# Fitting a minibinder to a glutathione-dependent peroxiredoxin

Target, a glutathione-dependent peroxiredoxin from Pseudomonadota (possibly one domain of it): MSISKGDRLPDATLAGMGTDGPEAVDLGQRLKGRKVVIFAVPGAYTPTCHSAHVPSFIRTKADFDAKGVDEVICLSVNDPFVMQSWGEATGASAAGITMLGDPEAGFTKAIGMDFSAPPAGLIDRSRRYAMLVEDGAVTLLHAEENPGACEVSAGEALLAAI

Starting binder, 83 residues: GREEEERLVEELTEENMKKFLYVEDNVISIEEYYKIIMEVFRDFSKLAKEIEDIEVFILLEYRFAEVMAKFDKFDYEEHVANR

Backbone model:
Amino acid sequence: MSISKGDRLPDATLAGMGTDGPEAVDLGQRLKGRKVVIFAVPGAYTPTCHSAHVPSFIRTKADFDAKGVDEVICLSVNDPFVMQSWGEATGASAAGITMLGDPEAGFTKAIGMDFSAPPAGLIDRSRRYAMLVEDGAVTLLHAEENPGACEVSAGEALLAAI
Amino acid sequence: GREEEERLVEELTEENMKKFLYVEDNVISIEEYYKIIMEVFRDFSKLAKEIEDIEVFILLEYRFAEVMAKFDKFDYEEHVANR
Repeated sequence: MSISKGDRLPDATLAGMGTDGPEAVDLGQRLKGRKVVIFAVPGAYTPTCHSAHVPSFIRTKADFDAKGVDEVICLSVNDPFVMQSWGEATGASAAGITMLGDPEAGFTKAIGMDFSAPPAGLIDRSRRYAMLVEDGAVTLLHAEENPGACEVSAGEALLAAI
Repeated sequence: GREEEERLVEELTEENMKKFLYVEDNVISIEEYYKIIMEVFRDFSKLAKEIEDIEVFILLEYRFAEVMAKFDKFDYEEHVANR
């Protein structure tokens, strides 16, 4: 049910911001023939995501590039307008991190990484994880067991495993 | 209870702020710098598993963010180059 190391990611349409507004992003095509890091967060602007998780990938972006990673994608169950604004606010976009949304949680649910915490106002959000994807196959997966935890999915932790 | 959990969060925050002060006061390798950051992440993640009160859990997230804001503003390469 949940995605595991060695699995292929399902086809999905994610949401990004193009020069002329929201645009659909074909994940399968994006991943084809490429080495891609995907990290996912419970929500844009939430404290841990904003102040710890994204900055860890900003710090390590150049090191991932040096190891042949073609793209680092931050994924959240948010609309693309929020993701664009958040990429600017954190400096992630300036560092070359691609900010994508999964606004209906379709991809997130398809890989079994959805969770909800209604008292915190989080419904159908992504669990926190980081993965290395090579030609569409998951070759490393570091998923947090608790939504407030940010340890194994940090940029430094994933980098050390490559 | 809540008061005990709040105390644990504040104590952990103080302990981890000391890790930043150590980084600021010393010249360390990039490898040691990353290890210290990972220790902060591990400490907060470990406590997050033990917190049952939702309001304290939210406090923990803010405290983690406060500690990491120090690391985020810290320019490691400039620090090493200037020392």

The site comprises helical target residues within P47–D63 and E156–L159, and a target loop spanning N146–A154. The binder meets it with helices 2 and 3. Every structure and outcome here is computed, and nothing is measured. Residues belong to the binder unless marked as the target's, and each trial modifies, and is compared with, the best design so far.

## The start of helix 3

Trial 1. Should I expect I54->N to leave binding intact, or change it?

Prediction: Change it, for the worse. I54 only grazes target P119, yet with asparagine the binder has no reliable placement. So faint a contact does not explain the loss.

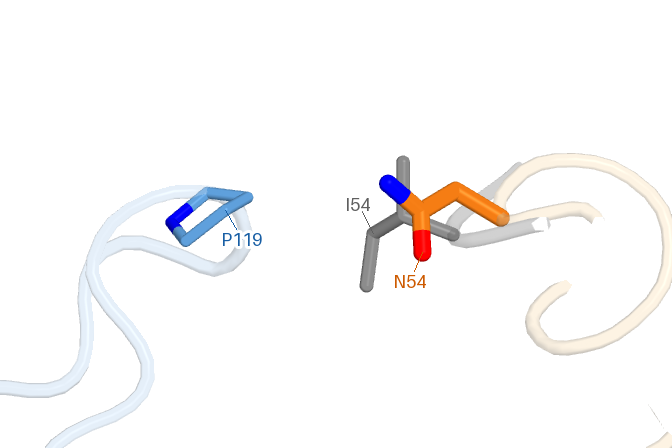
I54->N beside target P119, with the old side chain gray, the new one orange and the target blue. In every panel, a dashed line is a polar contact in that particular model; the description keeps to bonds found in a majority of the models.

Trial 2. Claim: the F57->I + E61->L variant and the best design so far bind about equally. True or false?

Prediction: False; the variant binds far worse. F57 rests on target G148, while E61 touches target P47 and hydrogen-bonds to target T48. The variant finds no convincing fit, perhaps for want of the ring, the hydrogen bond or both.

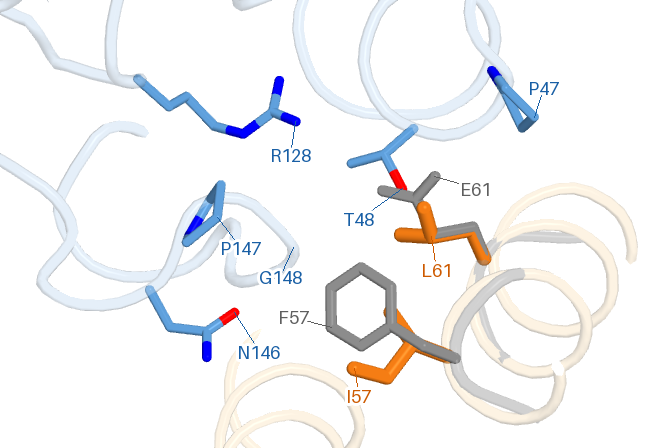
F57->I + E61->L, overlaid on the earlier pose, near target P47, T48 and G148.

## Along the target helix from A52 to D63

Trial 3. Is this binder improved by I30->K?

Prediction: It appears so, by a large margin. I30 has no lasting contact, whereas lysine forms a salt bridge with target D63, and Y34 gains contact with target T60. The long, positive side chain probably helps by reaching an acid that isoleucine cannot pair with. K30 is carried forward.

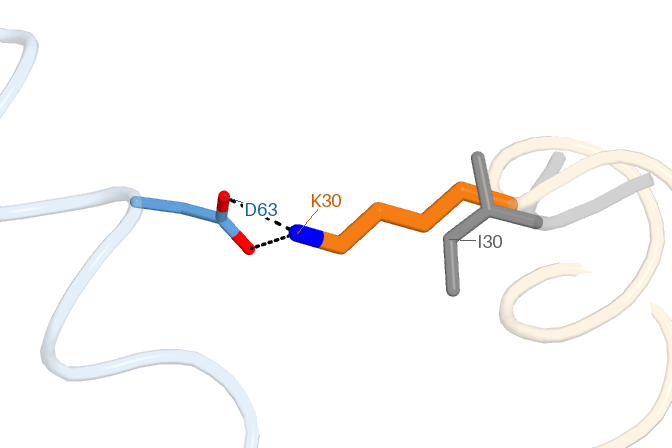
I30->K beside target D63.

Trial 4. Would you keep the D72->Q variant or drop it?

Prediction: Drop it; binding suffers. D72 lies against target P55 and forms a salt bridge with target R59. The longer, neutral glutamine merely brushes target S51, P55 and T90, so it seems to give up those interactions without replacing them.

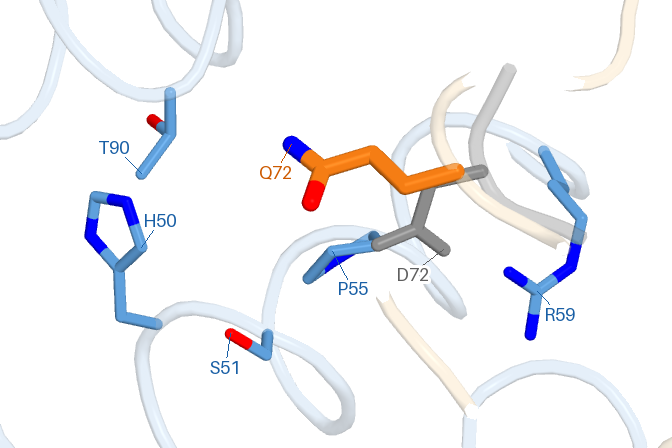
D72->Q among target S51, P55, R59 and T90.

## Between the target helix and loop

Trial 5. Verdict on F41->I + E61->M?

Prediction: Strongly detrimental. F41 spans target A52, S56, C150, E151 and A154, and the variant has no dependable pose. Isoleucine may underfill that space, and methionine cannot reproduce E61's hydrogen bond to target T48. Either could be responsible.

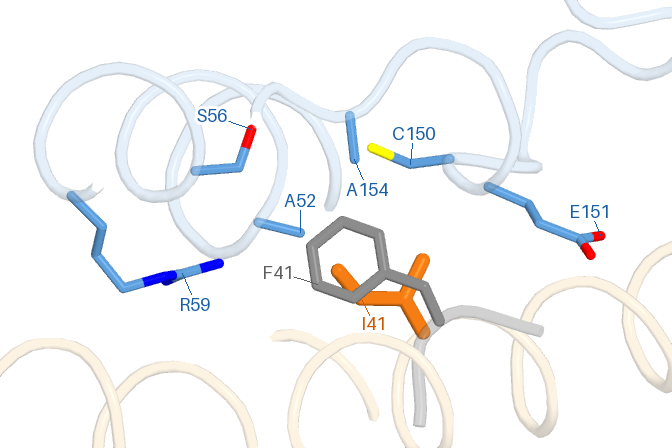
F41->I among target A52, S56, C150, E151 and A154.

Trial 6. Does K49->N + A69->D improve binding to the target?

Prediction: Yes. K49 only skims target E145 and N146, while N49 hydrogen-bonds to the latter. A69 has no regular partner, while D69 hydrogen-bonds to target S51, which M68 now also touches. Short polar groups seem to suit both spots, though their shares of the gain are unknown. Both are carried forward.

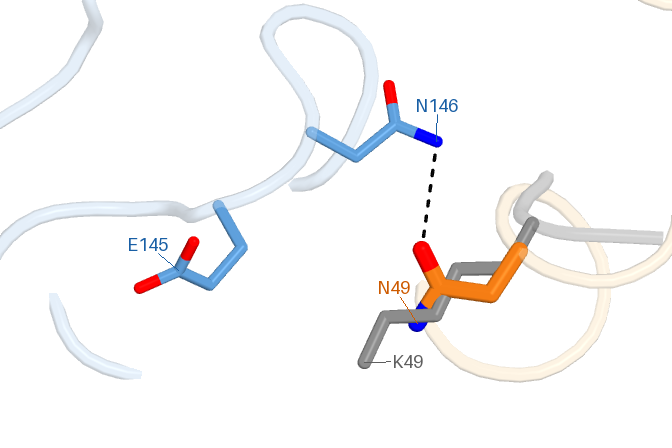
K49->N beside target E145 and N146.

Trial 7. Should I expect F64->H + M68->I to leave binding intact, or change it?

Prediction: Change it, much for the worse. F64 covers target T48 and A52, and M68 covers target S51 and A52. The variant cannot be placed with confidence. A more polar ring and a shorter, branched neighbor may fit these small residues poorly.

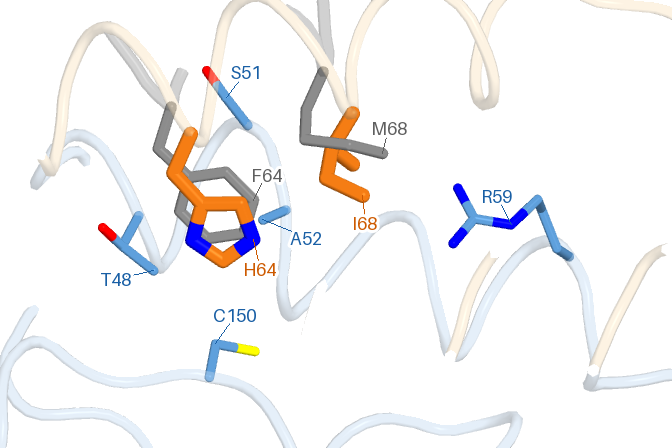
F64->H + M68->I near target T48, S51 and A52.

Trial 8. Claim: the F41->V + A48->K variant binds about as well as the best design so far. True or false?

Prediction: False; it binds far worse. No clear pose emerges. Valine probably cannot match F41's broad reach, and lysine may crowd the spot where A48's backbone hydrogen-bonds to target N146.

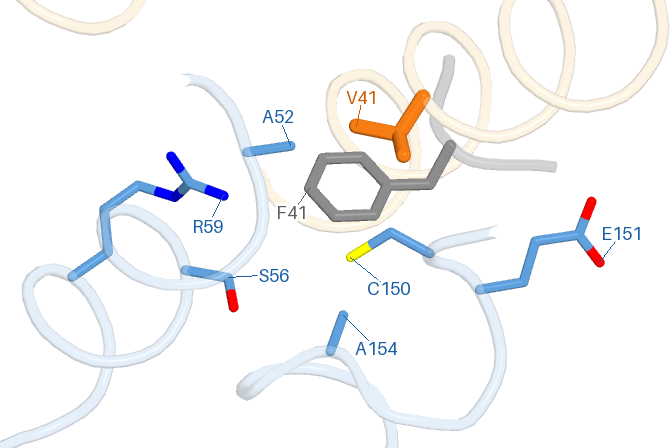
F41->V among target A52, S56, C150, E151 and A154.

Trial 9. Is this binder improved by I54->V + M68->Y?

Prediction: It appears not; binding worsens. V54 loses the faint touch on target P119, while Y68 still covers target S51 and A52. Packing shifts elsewhere: F44 replaces F64 against target T48, and F41 leaves target E151. The bulky tyrosine may displace its neighbors, but its effect is not isolated.

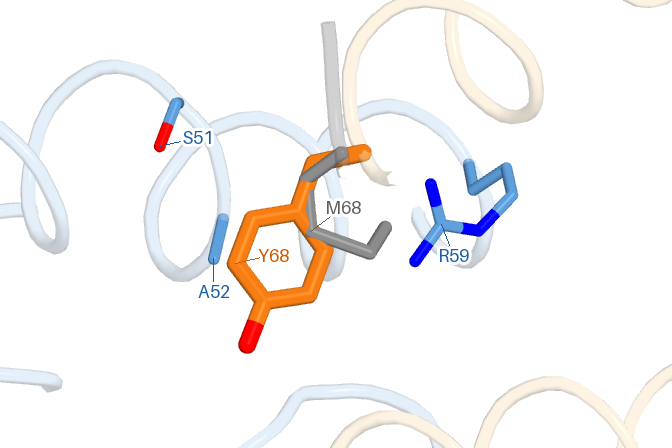
M68->Y near target S51, A52 and R59.

## Around target P47 and the adjoining loop

Trial 10. Would you keep the N16->Q + Y62->E variant or drop it?

Prediction: Drop it; binding suffers badly. Position 16, in helix 1, has no stable target contact either way. Y62 lies on target P47, but glutamate does not, and A65, F64 and M68 also lose contacts. Aromatic rings pack well against proline, making Y62->E the likelier cause.

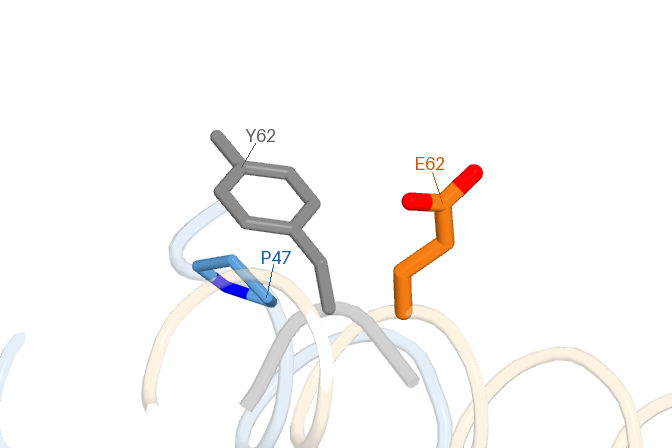
Y62->E beside target P47.

Trial 11. Verdict on S45->W?

Prediction: Strongly detrimental. S45 nestles against target A149 and hydrogen-bonds to the backbone of target C150. Tryptophan leaves no credible pose, probably because it is too large for so close an approach.

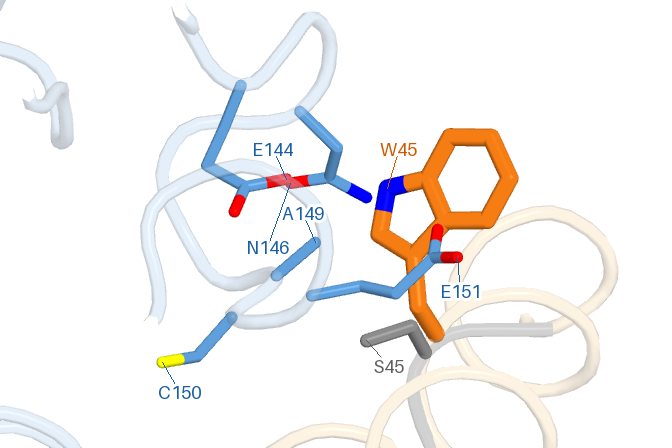
S45->W near target A149, C150 and E151.

Trial 12. Does E61->D + A65->T improve binding to the target?

Prediction: No, it makes binding far worse. D61 keeps the hydrogen bond to target T48, and T65 keeps contact with target P47 while adding target S51. However, S45 loses its hold on target A149 and C150, and F41 also leaves the latter. A shorter acid or a bulkier residue 65 may shift helix 2 along the loop.

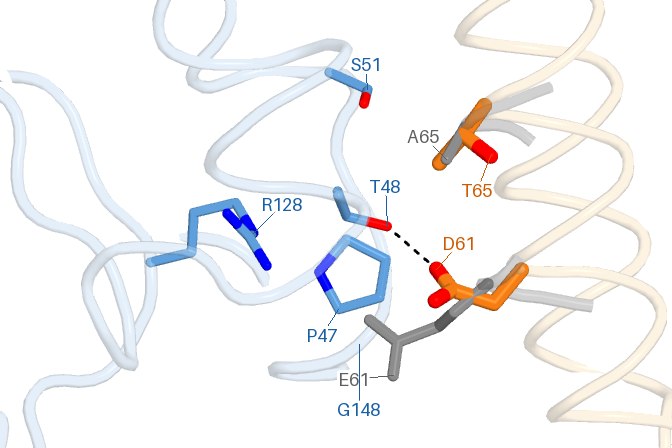
E61->D + A65->T near target P47, T48 and S51.

Trial 13. Should I expect S45->F + F57->Y to leave binding intact, or change it?

Prediction: Change it, much for the worse. S45 and F57 both lie against the target loop at G148–C150, and the variant has no trustworthy placement. Crowding at 45 would match the tryptophan result, though the added hydroxyl at 57 may contribute.

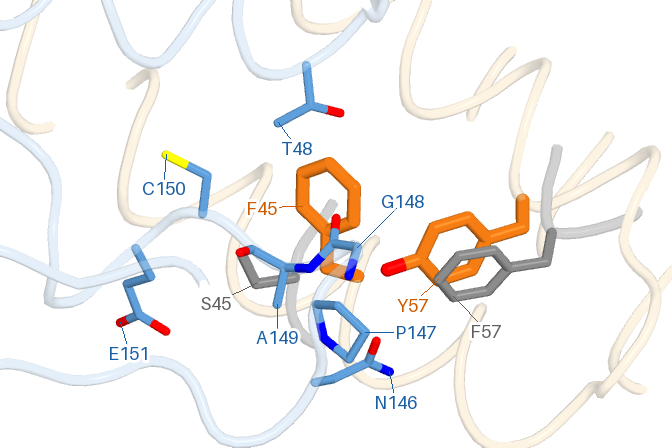
S45->F + F57->Y, overlaid on the earlier pose, near target G148, A149 and C150.

Trial 14. Claim: F57->R leaves binding about the same. True or false?

Prediction: False; the variant binds far worse. Arginine loses F57's contact with target G148, and D69's hydrogen bond to target S51 also disappears. Glycine leaves its backbone exposed, which probably suits a flat ring better than a flexible, charged chain.

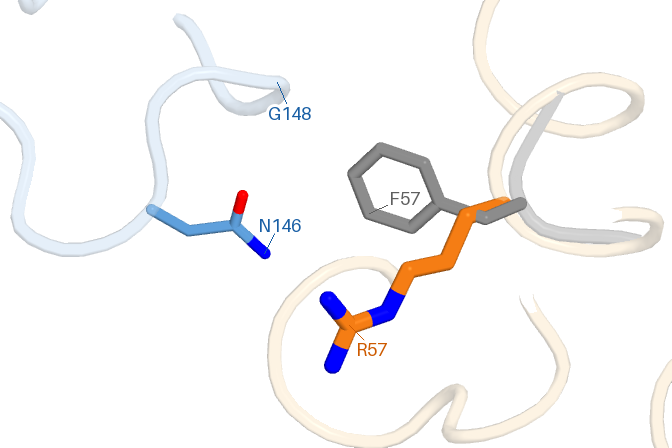
F57->R beside target N146 and G148.

Trial 15. Is this binder improved by A65->Q?

Prediction: It appears not; binding worsens greatly. Glutamine trades alanine's contact with target P47 for packing and a hydrogen bond on target S51, which M68 stops touching. A small side chain's close fit apparently matters more than the added bond.

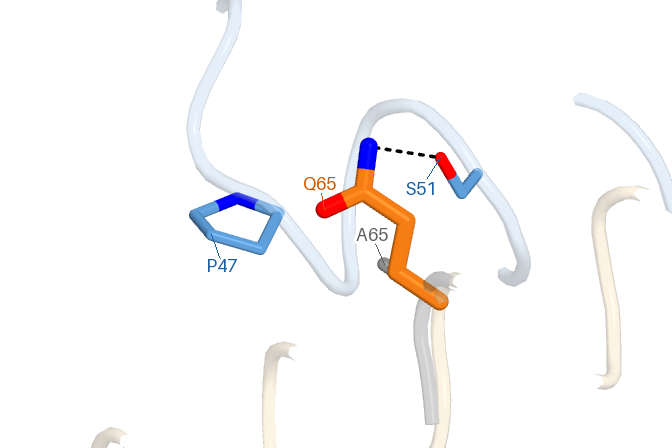
A65->Q beside target P47 and S51.

## Around target R59 and E156

Trial 16. Would you keep the F41->Y + D72->N variant or drop it?

Prediction: Keep it; binding improves. Y41 leaves target A52, S56 and C150 but stays on target E151 and A154, and hydrogen-bonds to target R59 and E156. A hydroxyl can both accept and donate, suiting that pair. N72 stays on target P55 and exchanges the salt bridge for hydrogen bonds to target R59 and the backbone of target S51. Neither change is isolated, and both are carried forward.

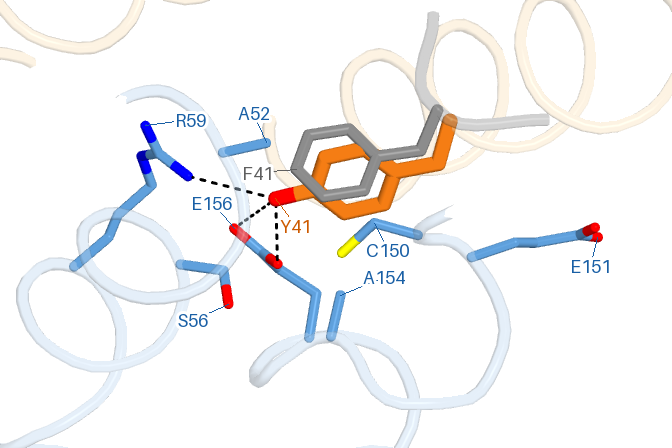
F41->Y among target R59, E151, A154 and E156.

Trial 17. Verdict on Y34->R + E61->F?

Prediction: Detrimental. Y34 covers target R59, T60, E156 and L159 and hydrogen-bonds to target D63. R34 packs only against target E156 and forms a salt bridge with target D63, while K30 loses its own, suggesting competition. F61 touches target P47 and G148 but forfeits the hydrogen bond to target T48. Either exchange could account for the loss.

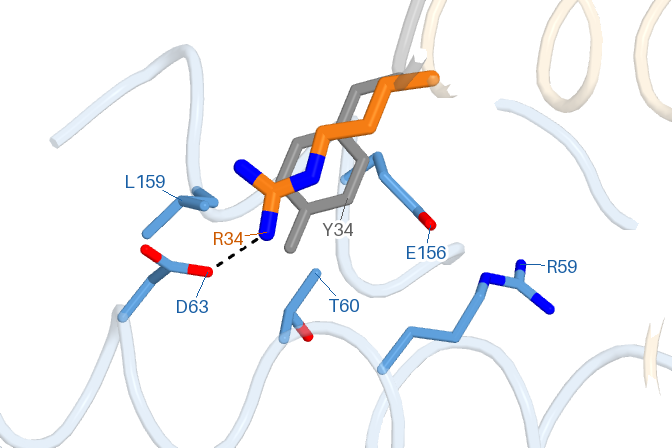
Y34->R among target R59, T60, D63, E156 and L159.

## The whole interface

The best design overall carries I30->K + F41->Y + K49->N + A69->D + D72->N. It is predicted to bind far better than the start, with a confidently modelled interface.

Final sequence: GREEEERLVEELTEENMKKFLYVEDNVISKEEYYKIIMEVYRDFSKLANEIEDIEVFILLEYRFAEVMDKFNKFDYEEHVANR

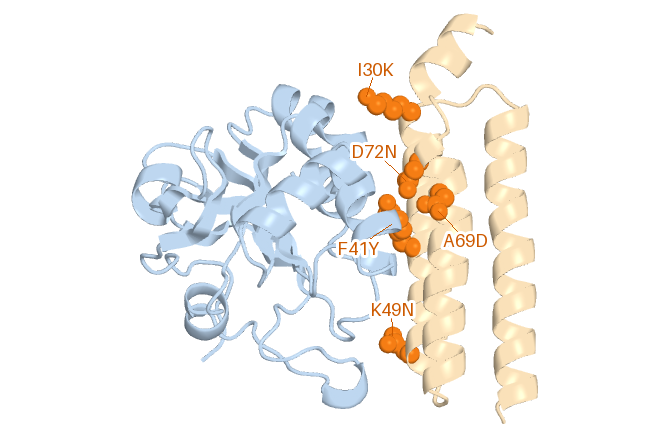
The final complex, with the target pale blue, the binder pale orange and side chains that differ from the start as orange spheres.

The predictions favor an aromatic framework: Y34 and Y41 between target R59 and E156, F57 on target G148, Y62 on target P47, and F64, alongside M68, on target A52. Around it they favor polar partners of suitable length: K30 for target D63, N49 for target N146, E61 for target T48, D69 for target S51 and N72 for target R59. Many of these preferences rest on paired changes and are therefore less certain.

The predictions disfavor bulk at 45 and 65, replacing the framework's rings with aliphatic or charged side chains, and adding a hydrogen bond or salt bridge at the cost of existing packing.